# Mutational analysis of a nanobody modelled against a pyridoxamine 5'-phosphate oxidase family protein

The target was a pyridoxamine 5'-phosphate oxidase family protein from a Solirubrobacterales bacterium. The site spanned strands, neighbouring helices and connecting loops.

Target sequence: MGNKRKQIEMSEEEIQAFLDEERVAIVTSFGPRGWPHSMPLWYVVHDGKIRSWTFRKSQKVKNLERDPRATVLVEAGYDSYPELRGVMYETEAVIHDDMDTIVEYGLASAKRYAPGGGEPSPEMVEAFKAQAPKRVVIDFQPVHEVSWDHRKLGGVY

Starting nanobody (VHH): QVQLVETGGGLVQPGGSLRLSCAASGFEIDAPTLGWARQVPGKGLEWVSYIFLGFLTFYQDSVKGRFTISRDNAKSTVYLQMNSLKPEDTAVYYCATEGYDLSSRRVRTSWGQGTQVTVSS

Co-folded model of the target and the binder:
């Protein structure tokens, strides 16, 4: 009797390919009354890790400044049980508010998500610099990971 | 659910101007892409111009300097000012967005019904 959780675990290469395919992570942090606070965030991958950004004054930032622990879930295959797959990280978030990190994130986001390819330009850099005072980058540093890919079960569950 | 409503199309002579409007609702604030695509007769669908992340503008090379995209933050409306129109700009223009839909948990590209722009003598 095999361990189906181990059978459907993703390799590191599969996780990185999956993160490259997907666009939105569900991030859960501790809210001000102790309840979980879950929000979708678009992300980029930096050194194999998930980064996002948000407005500096958002509730997400307040939660993470109080308690940096957050779970980060990326999933796919919602419409079909045999196609379900995902990665969940337990993380300690690091908040970056410096100009260079925010511009770096912005350029990566444009390259990843802008239709027709977001090639860097001086105009783009200046636009991201103008936005930097309003934003922070959240660097989700993993301390534990779980992954699953139901397609490894041969399509029957 | 994302809803996109276009207005402002019509018939115009070469060199003329039109302003397209799109009222957008039902998507996450700061959705990555909101803007305009067009379907030129005999060609496929192509992006014309869009606002990325709510502030960064992109233009197809063929419209740079003639078209200007803008948004009205108070109305959740995006505009395309089209100047110096040419016959090759004749197309159905669609408002379009990419956004995360919480109910389906999917990234979706959503389209309006389109508005006809005809540039002809």
């Amino acid at each position: 009797m095999g361990n189906k959780r181990k059978q459907i675990e993703m390799s590191e290469e599969e996780i990185q390919a999956f993160l490259d395919e997907e666009r939105v992570a569900i991030v859960t942090s501790f809210g001000p009354r102790g309840w979980p606070h879950s929000m979708p965030l678009w992300y980029v991958v930096h050194d194999g890790k998930i980064r996002s950004w948000t407005f500096r004054k958002s509730q997400k930032v307040k939660n993470l400044e109080r308690d940096p622990r957050a779970t980060v879930l990326v999933e796919a295959g919602y419409d079909s049980y045999p196609e379900l797959r995902g990665v969940m990280y337990e993380t300690e978030a690091v908040i970056h508010d410096d100009m260079d990190t925010i511009v770096e994130y912005g350029l990566a986001s444009a390259k990843r998500y802008a239709p027709g390819g977001g090639e860097p330009s001086p105009e783009m850099v200046e636009a991201f610099k103008a936005q930097a005072p309003k934003r922070v980058v959240i660097d989700f540093q993993p301390v534990h990971e779980v992954s699953w890919d139901h397609r490894k079960l041969g399509g029957v569950y | 659910q994302v809803q996109l409503v276009e207005t402002g199309g019509g018939l115009v002579q070469p060199g003329g101007s039109l302003r397209l409007s799109c009222a957008a609702s039902g998507f996450e604030i700061d959705a990555p892409t909101l803007g305009w695509a067009r379907q030129v007769p005999g060609k496929g669908l192509e992006w014309v111009s869009y606002i990325f992340l709510g502030f960064l503008t992109f233009y197809q090379d063929s419209v740079k300097g003639r078209f200007t995209i803008s948004r009205d933050n108070a109305k959740s409306t995006v505009y395309l000012q089209m100047n110096s129109l040419k016959p090759e700009d004749t197309a159905v223009y669609y408002c379009a967005t990419e956004g995360y839909d919480l109910s389906s948990r999917r990234v979706r590209t959503s389209w309006g019904q389109g508005t006809q722009v005809t540039v002809s003598s």

Residues were numbered sequentially along each chain, without an antibody numbering scheme. All structures were predicted, and each reported effect came from a computed assessment of the interface rather than an experiment.

In the starting model, the binder's CDR2 lay against target W53 and the helices bearing Y113 and F128, beside the P115 loop. CDR1 reached target W42 and P115, while CDR3 met target R23, V24, P40, W42 and Y78. This design served as the first lead.

## 1. P32L, T33W and V107A

This mutant showed a predicted gain in affinity and became the current lead. In CDR1, L32 kept target W42 and also reached Y113, while W33 remained against target P115. The smaller A107 in CDR3 retained target R23 and W42, and binder I29 and D30 newly engaged W42. Better coverage of this aromatic surface may have helped, although no mutation was isolated.

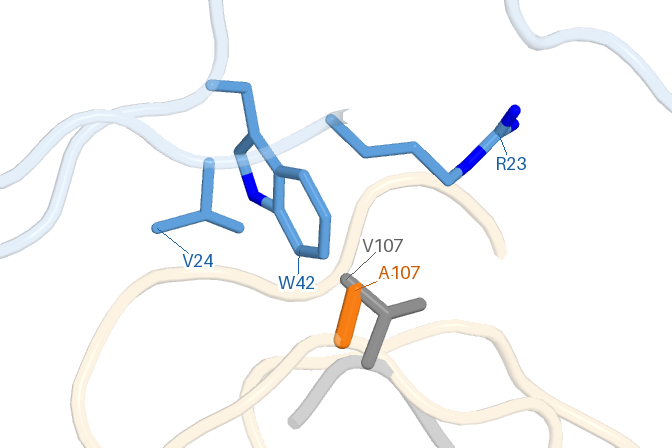
V107A is shown with target R23, V24 and W42, with the old side chain gray, the new one orange and target residues blue. Dashes in these pictures mark polar contacts in a single prediction; only those that persist from model to model count as bonds in the text.

## 2. L53M and Y100H

Predicted affinity was essentially unchanged, and the current lead was kept. Binder M53 held target W53 but lost F128, while H100 kept target V24 and exchanged P40 for W42. Both positions appeared to tolerate some variation.

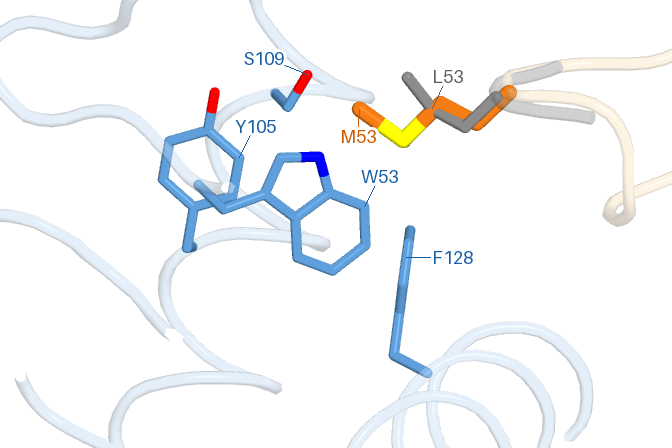
L53M is shown with target W53, S109 and F128.

## 3. Y50R and R106T

These mutations were expected to reduce affinity and were not retained. R50 in CDR2 still met target P115, but binder W33 and W47 lost it. T106 gave up the arginine's contact with target Y78 and its salt bridge to D79. A charged side chain may have suited the proline less than an aromatic ring did.

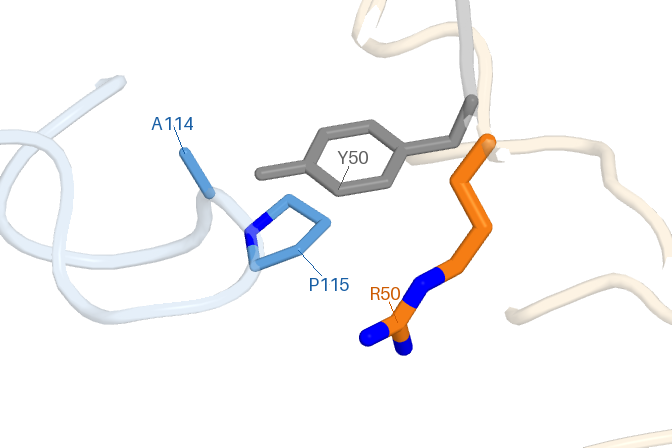
Y50R is shown with target A114 and P115.

## 4. Y50D, F52S and Y100F

A large predicted loss ruled out this mutant. It could not be placed reliably, so its contacts were unknown. Y50D and F52S removed rings that had covered target P115 and the S109–A114 stretch, plausibly a greater disruption than losing a hydroxyl through Y100F.

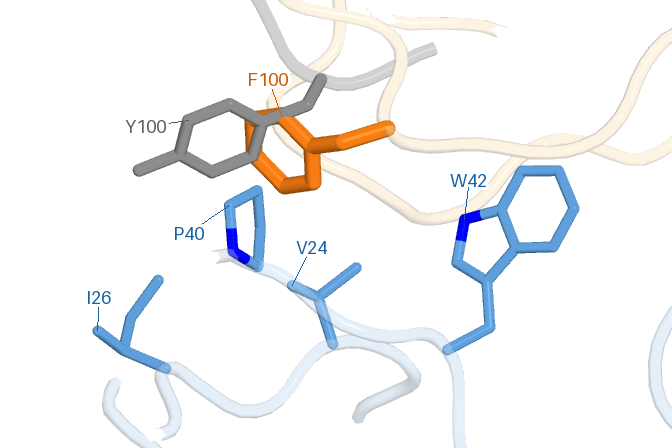
Y100F is shown with target V24, I26, P40 and W42.

## 5. F52S, F55L and G99N

This combination was expected to reduce affinity sharply and was discarded. S52 only grazed target A110, where phenylalanine had also covered S109, Y113 and A114. L55 kept target Q131 but lost W53, A127 and F128. N99, like glycine, scarcely met target W42. Lost hydrophobic packing in CDR2 was the likeliest cause.

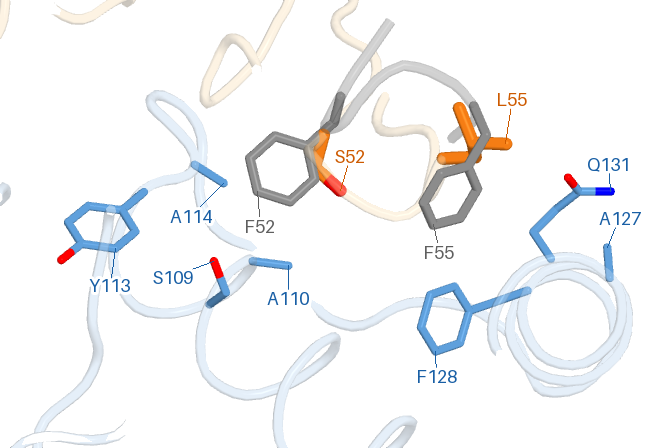
F55L and F52S are shown with target S109, A110, Y113, A114, A127, F128 and Q131.

## 6. I29Y, L56R and Y100D

The mutant was rejected with a large predicted loss, and no reliable binding mode emerged. In the current lead, binder I29 touched target P40 and W42, L56 touched target M124 and F128, and Y100 touched target V24 and P40. Introducing charges at the latter two nonpolar patches was probably unfavorable.

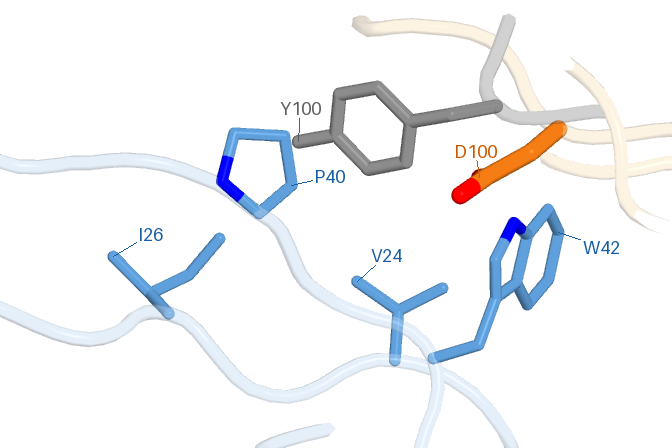
Y100D, laid onto the earlier design's pose, is shown with target V24, I26, P40 and W42.

## 7. F52L and L53F

This pair was expected to enhance affinity and was adopted as the current lead. L52 kept target A110 and A114 but released S109 and Y113. Binder F53 added target S109 and A110 to its position's existing contacts with W53 and F128. Moving the ring along CDR2 may have filled this hydrophobic region better, even though binder R106 lost its salt bridge to target D79.

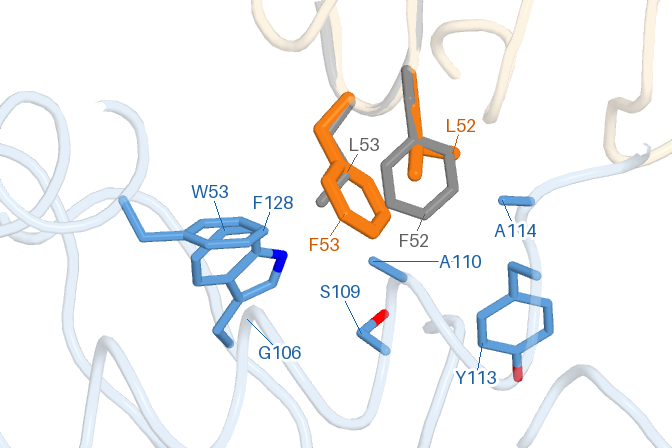
L53F and F52L are shown with target W53, S109, A110, Y113, A114 and F128.

## 8. G99N, Y100W and R105P

A predicted loss left the current lead in place. W100 shifted from target V24 to W42 while keeping P40, and binder I29 lost both P40 and W42, perhaps through crowding. P105 gave up target Y78, while N99 remained marginal.

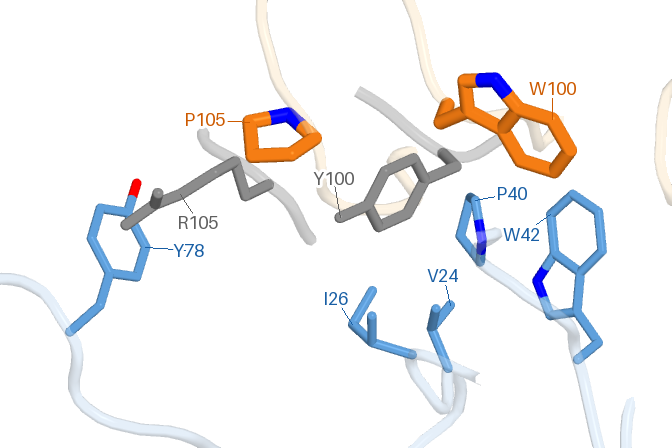
Y100W and R105P are shown with target V24, P40, W42 and Y78.

## 9. L32Y and F58M

Affinity was predicted to fall, so neither mutation was kept. Y32 still met target W42 and Y113, and M58 in CDR2 still met target M124. Binder E98 lost its salt bridge to target R23, while W33 gained a hydrogen bond to the target Y113 backbone. These small changes did not clearly explain the loss.

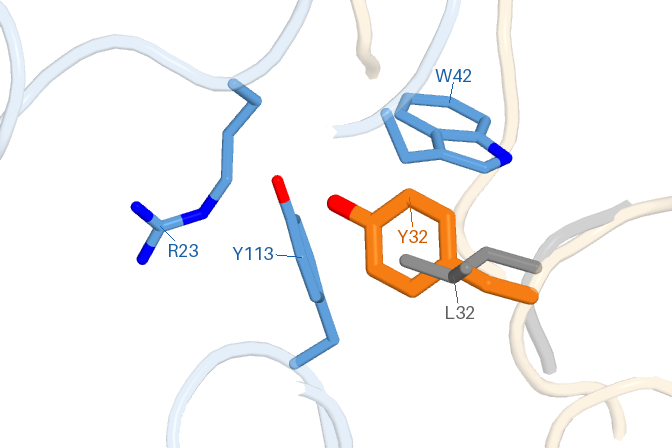
L32Y is shown with target R23, W42 and Y113.

## 10. T57K, L102A and S104I

No appreciable change in affinity was predicted, and the current lead stood. Binder positions 57 and 102 made no persistent target contact before or after mutation. I104 lost a backbone hydrogen bond to target Y78, suggesting that this edge contact mattered little.

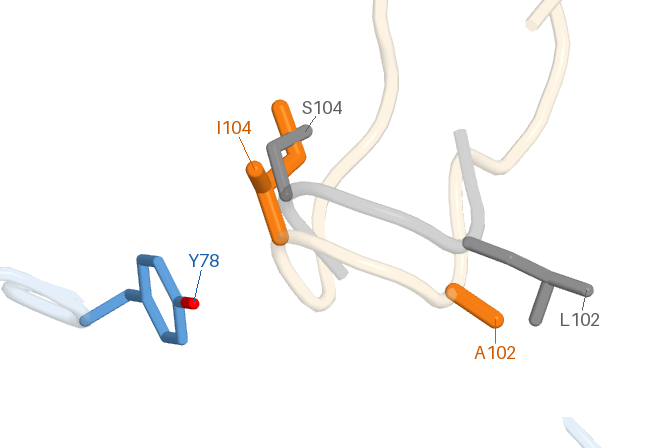
S104I and L102A are shown with target Y78.

## 11. I29W and L32F

These CDR1 mutations gave a predicted loss and were dropped. W29 left target P40 and W42, whereas F32 added target R23 to W42 and Y113. Binder F53 lost target W53, and A107 lost target W42, suggesting that the added bulk unsettled packing elsewhere.

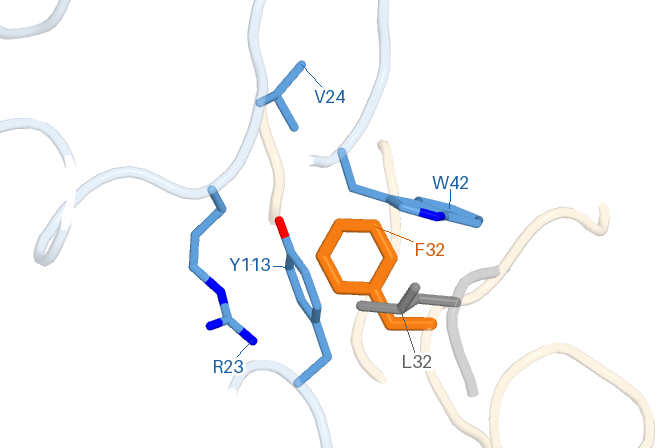
L32F is shown with target R23, W42 and Y113.

## 12. E98F, S104I and T109I

This CDR3 mutant matched the current lead in predicted affinity and did not replace it. F98 gave up the salt bridge to target R23 but lay against R23, W42 and Y113, so aromatic packing may have compensated. I104 kept the backbone hydrogen bond to target Y78, and binder position 109 stayed out of contact.

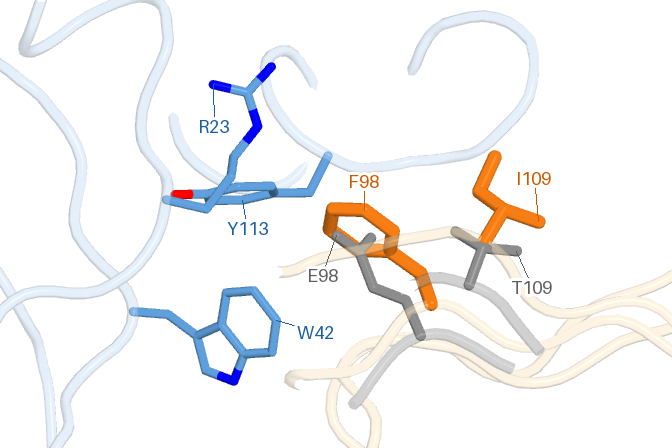
E98F and T109I are shown with target R23, W42 and Y113.

## 13. I29H, F55E and Y100F

The mutant was expected to reduce affinity and was set aside. Binder E55 left target W53, A127, F128 and Q131, instead touching the target's own F55 and forming a salt bridge with K134. H29 disengaged, while F100 preserved target V24 and P40. The new charge pair apparently could not replace the ring's packing.

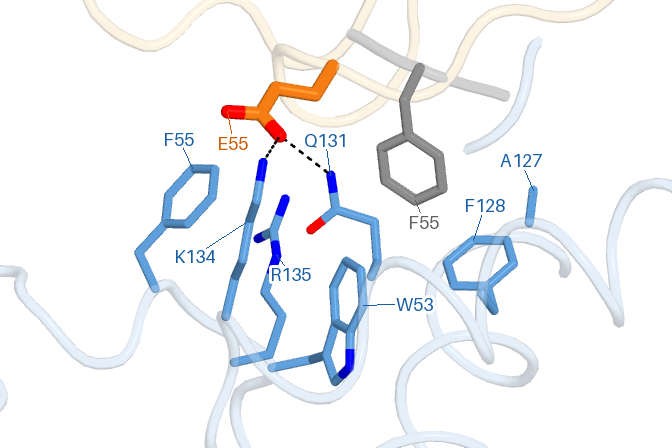
F55E is shown with target W53, F55, F128, Q131 and K134.

## 14. L32V, W33M and E98W

A large predicted loss excluded this mutant. V32 retained target W42 and Y113, M33 retained target P115, and W98 touched target R23 and W42 without the salt bridge. Binder A107 lost target R23. Such modest contact changes did not account for the size of the effect.

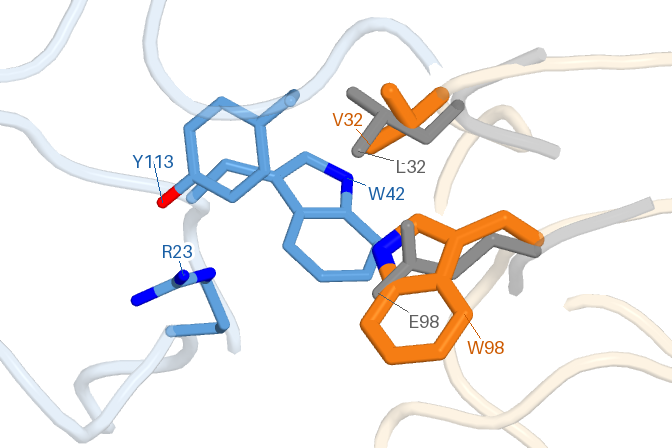
E98W and L32V are shown with target R23, W42 and Y113.

## 15. I29Y and Y100M

The predicted effect was neutral, leaving the current lead unchanged. Y29 lost target P40 and W42, but flexible M100 spread across target V24, P40, L41 and W42, possibly offsetting that loss.

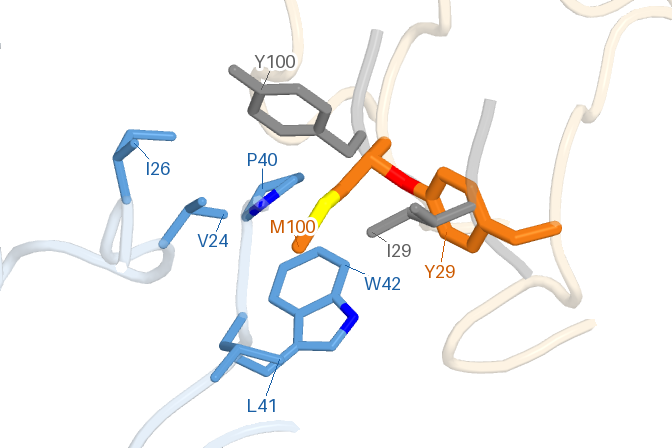
Y100M and I29Y are shown with target V24, P40, L41 and W42.

## 16. D30N, F53H and F58Q

These mutations produced a predicted gain and defined the new current lead. Binder H53 kept target W53 and gave up A110 and F128, but formed a hydrogen bond to S109 and a backbone hydrogen bond with R135. Q58 retained target M124, and N30 lost a marginal contact with target W42. A ring able to both pack and hydrogen-bond may have helped, although its effect was not isolated.

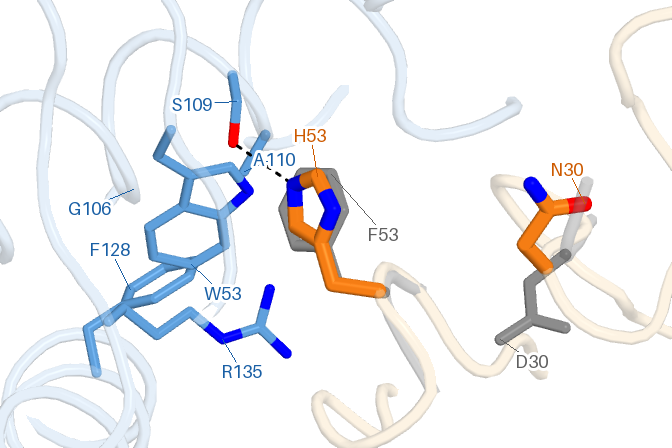
F53H and D30N are shown with target W53, S109, A110, F128 and R135.

## 17. F55K, S104D and R106H

This mutant was expected to reduce affinity greatly and was not adopted. Binder K55 kept only target Q131, losing W53, A127, F128 and R135. H106 lost target Y78, which position 104 still only brushed. As with leucine and glutamate, lysine at binder position 55 seemed unable to fill the ring's place.

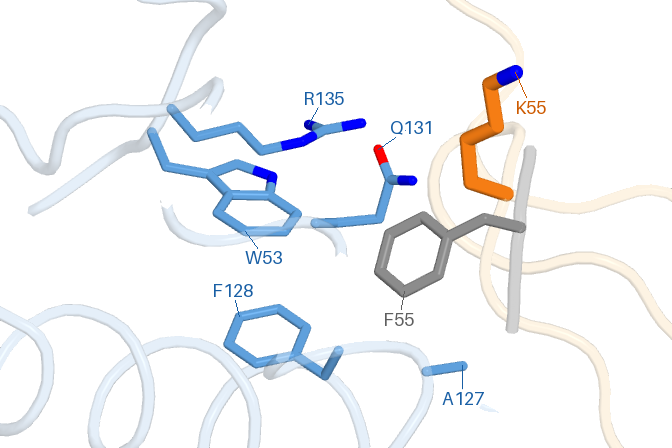
F55K is shown with target W53, A127, F128, Q131 and R135.

## Final design and target preferences

Mutant 16 was the best overall, with a confidently modelled interface and a large predicted gain over the start. It carried D30N, P32L, T33W, F52L, L53H, F58Q and V107A.

Final sequence: QVQLVETGGGLVQPGGSLRLSCAASGFEINALWLGWARQVPGKGLEWVSYILHGFLTQYQDSVKGRFTISRDNAKSTVYLQMNSLKPEDTAVYYCATEGYDLSSRRARTSWGQGTQVTVSS

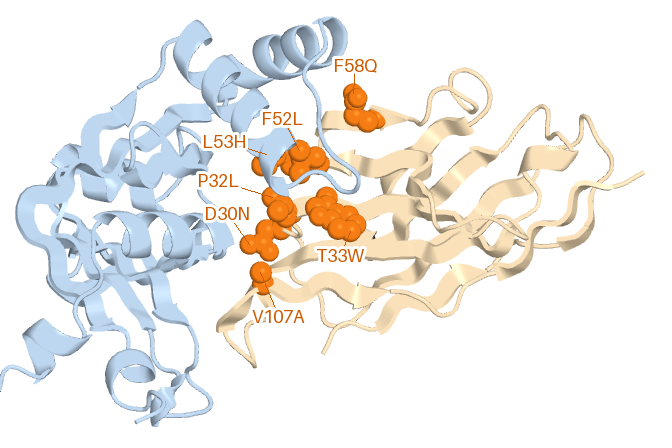
The final complex is shown with the target pale blue, the binder pale orange and side chains differing from the start as orange spheres.

Because mutations were always combined, individual preferences remained inferences. In CDR2, the predictions favored binder F55 against target W53 and F128, a nonpolar L56 against target M124 and F128, and leucine or phenylalanine at 52 beside target A110. Binder position 53 accepted hydrophobic residues, but the best design placed a hydrogen-bonding histidine near target S109.

Binder W33, W47 and Y50 supplied the favored aromatic cover for target P115. Binder L32 met target W42 and Y113, with a small A107 against target R23 and W42. Binder position 98 accepted glutamate or phenylalanine beside target R23, and position 100 accepted tyrosine, histidine or methionine over target V24.

The predictions argued against replacing binder F55, placing serine at 52, introducing charge at 50, 56 or 100, or exchanging L32 for an aromatic residue or valine. Mutants replacing the CDR3 arginines near target Y78 also showed predicted losses.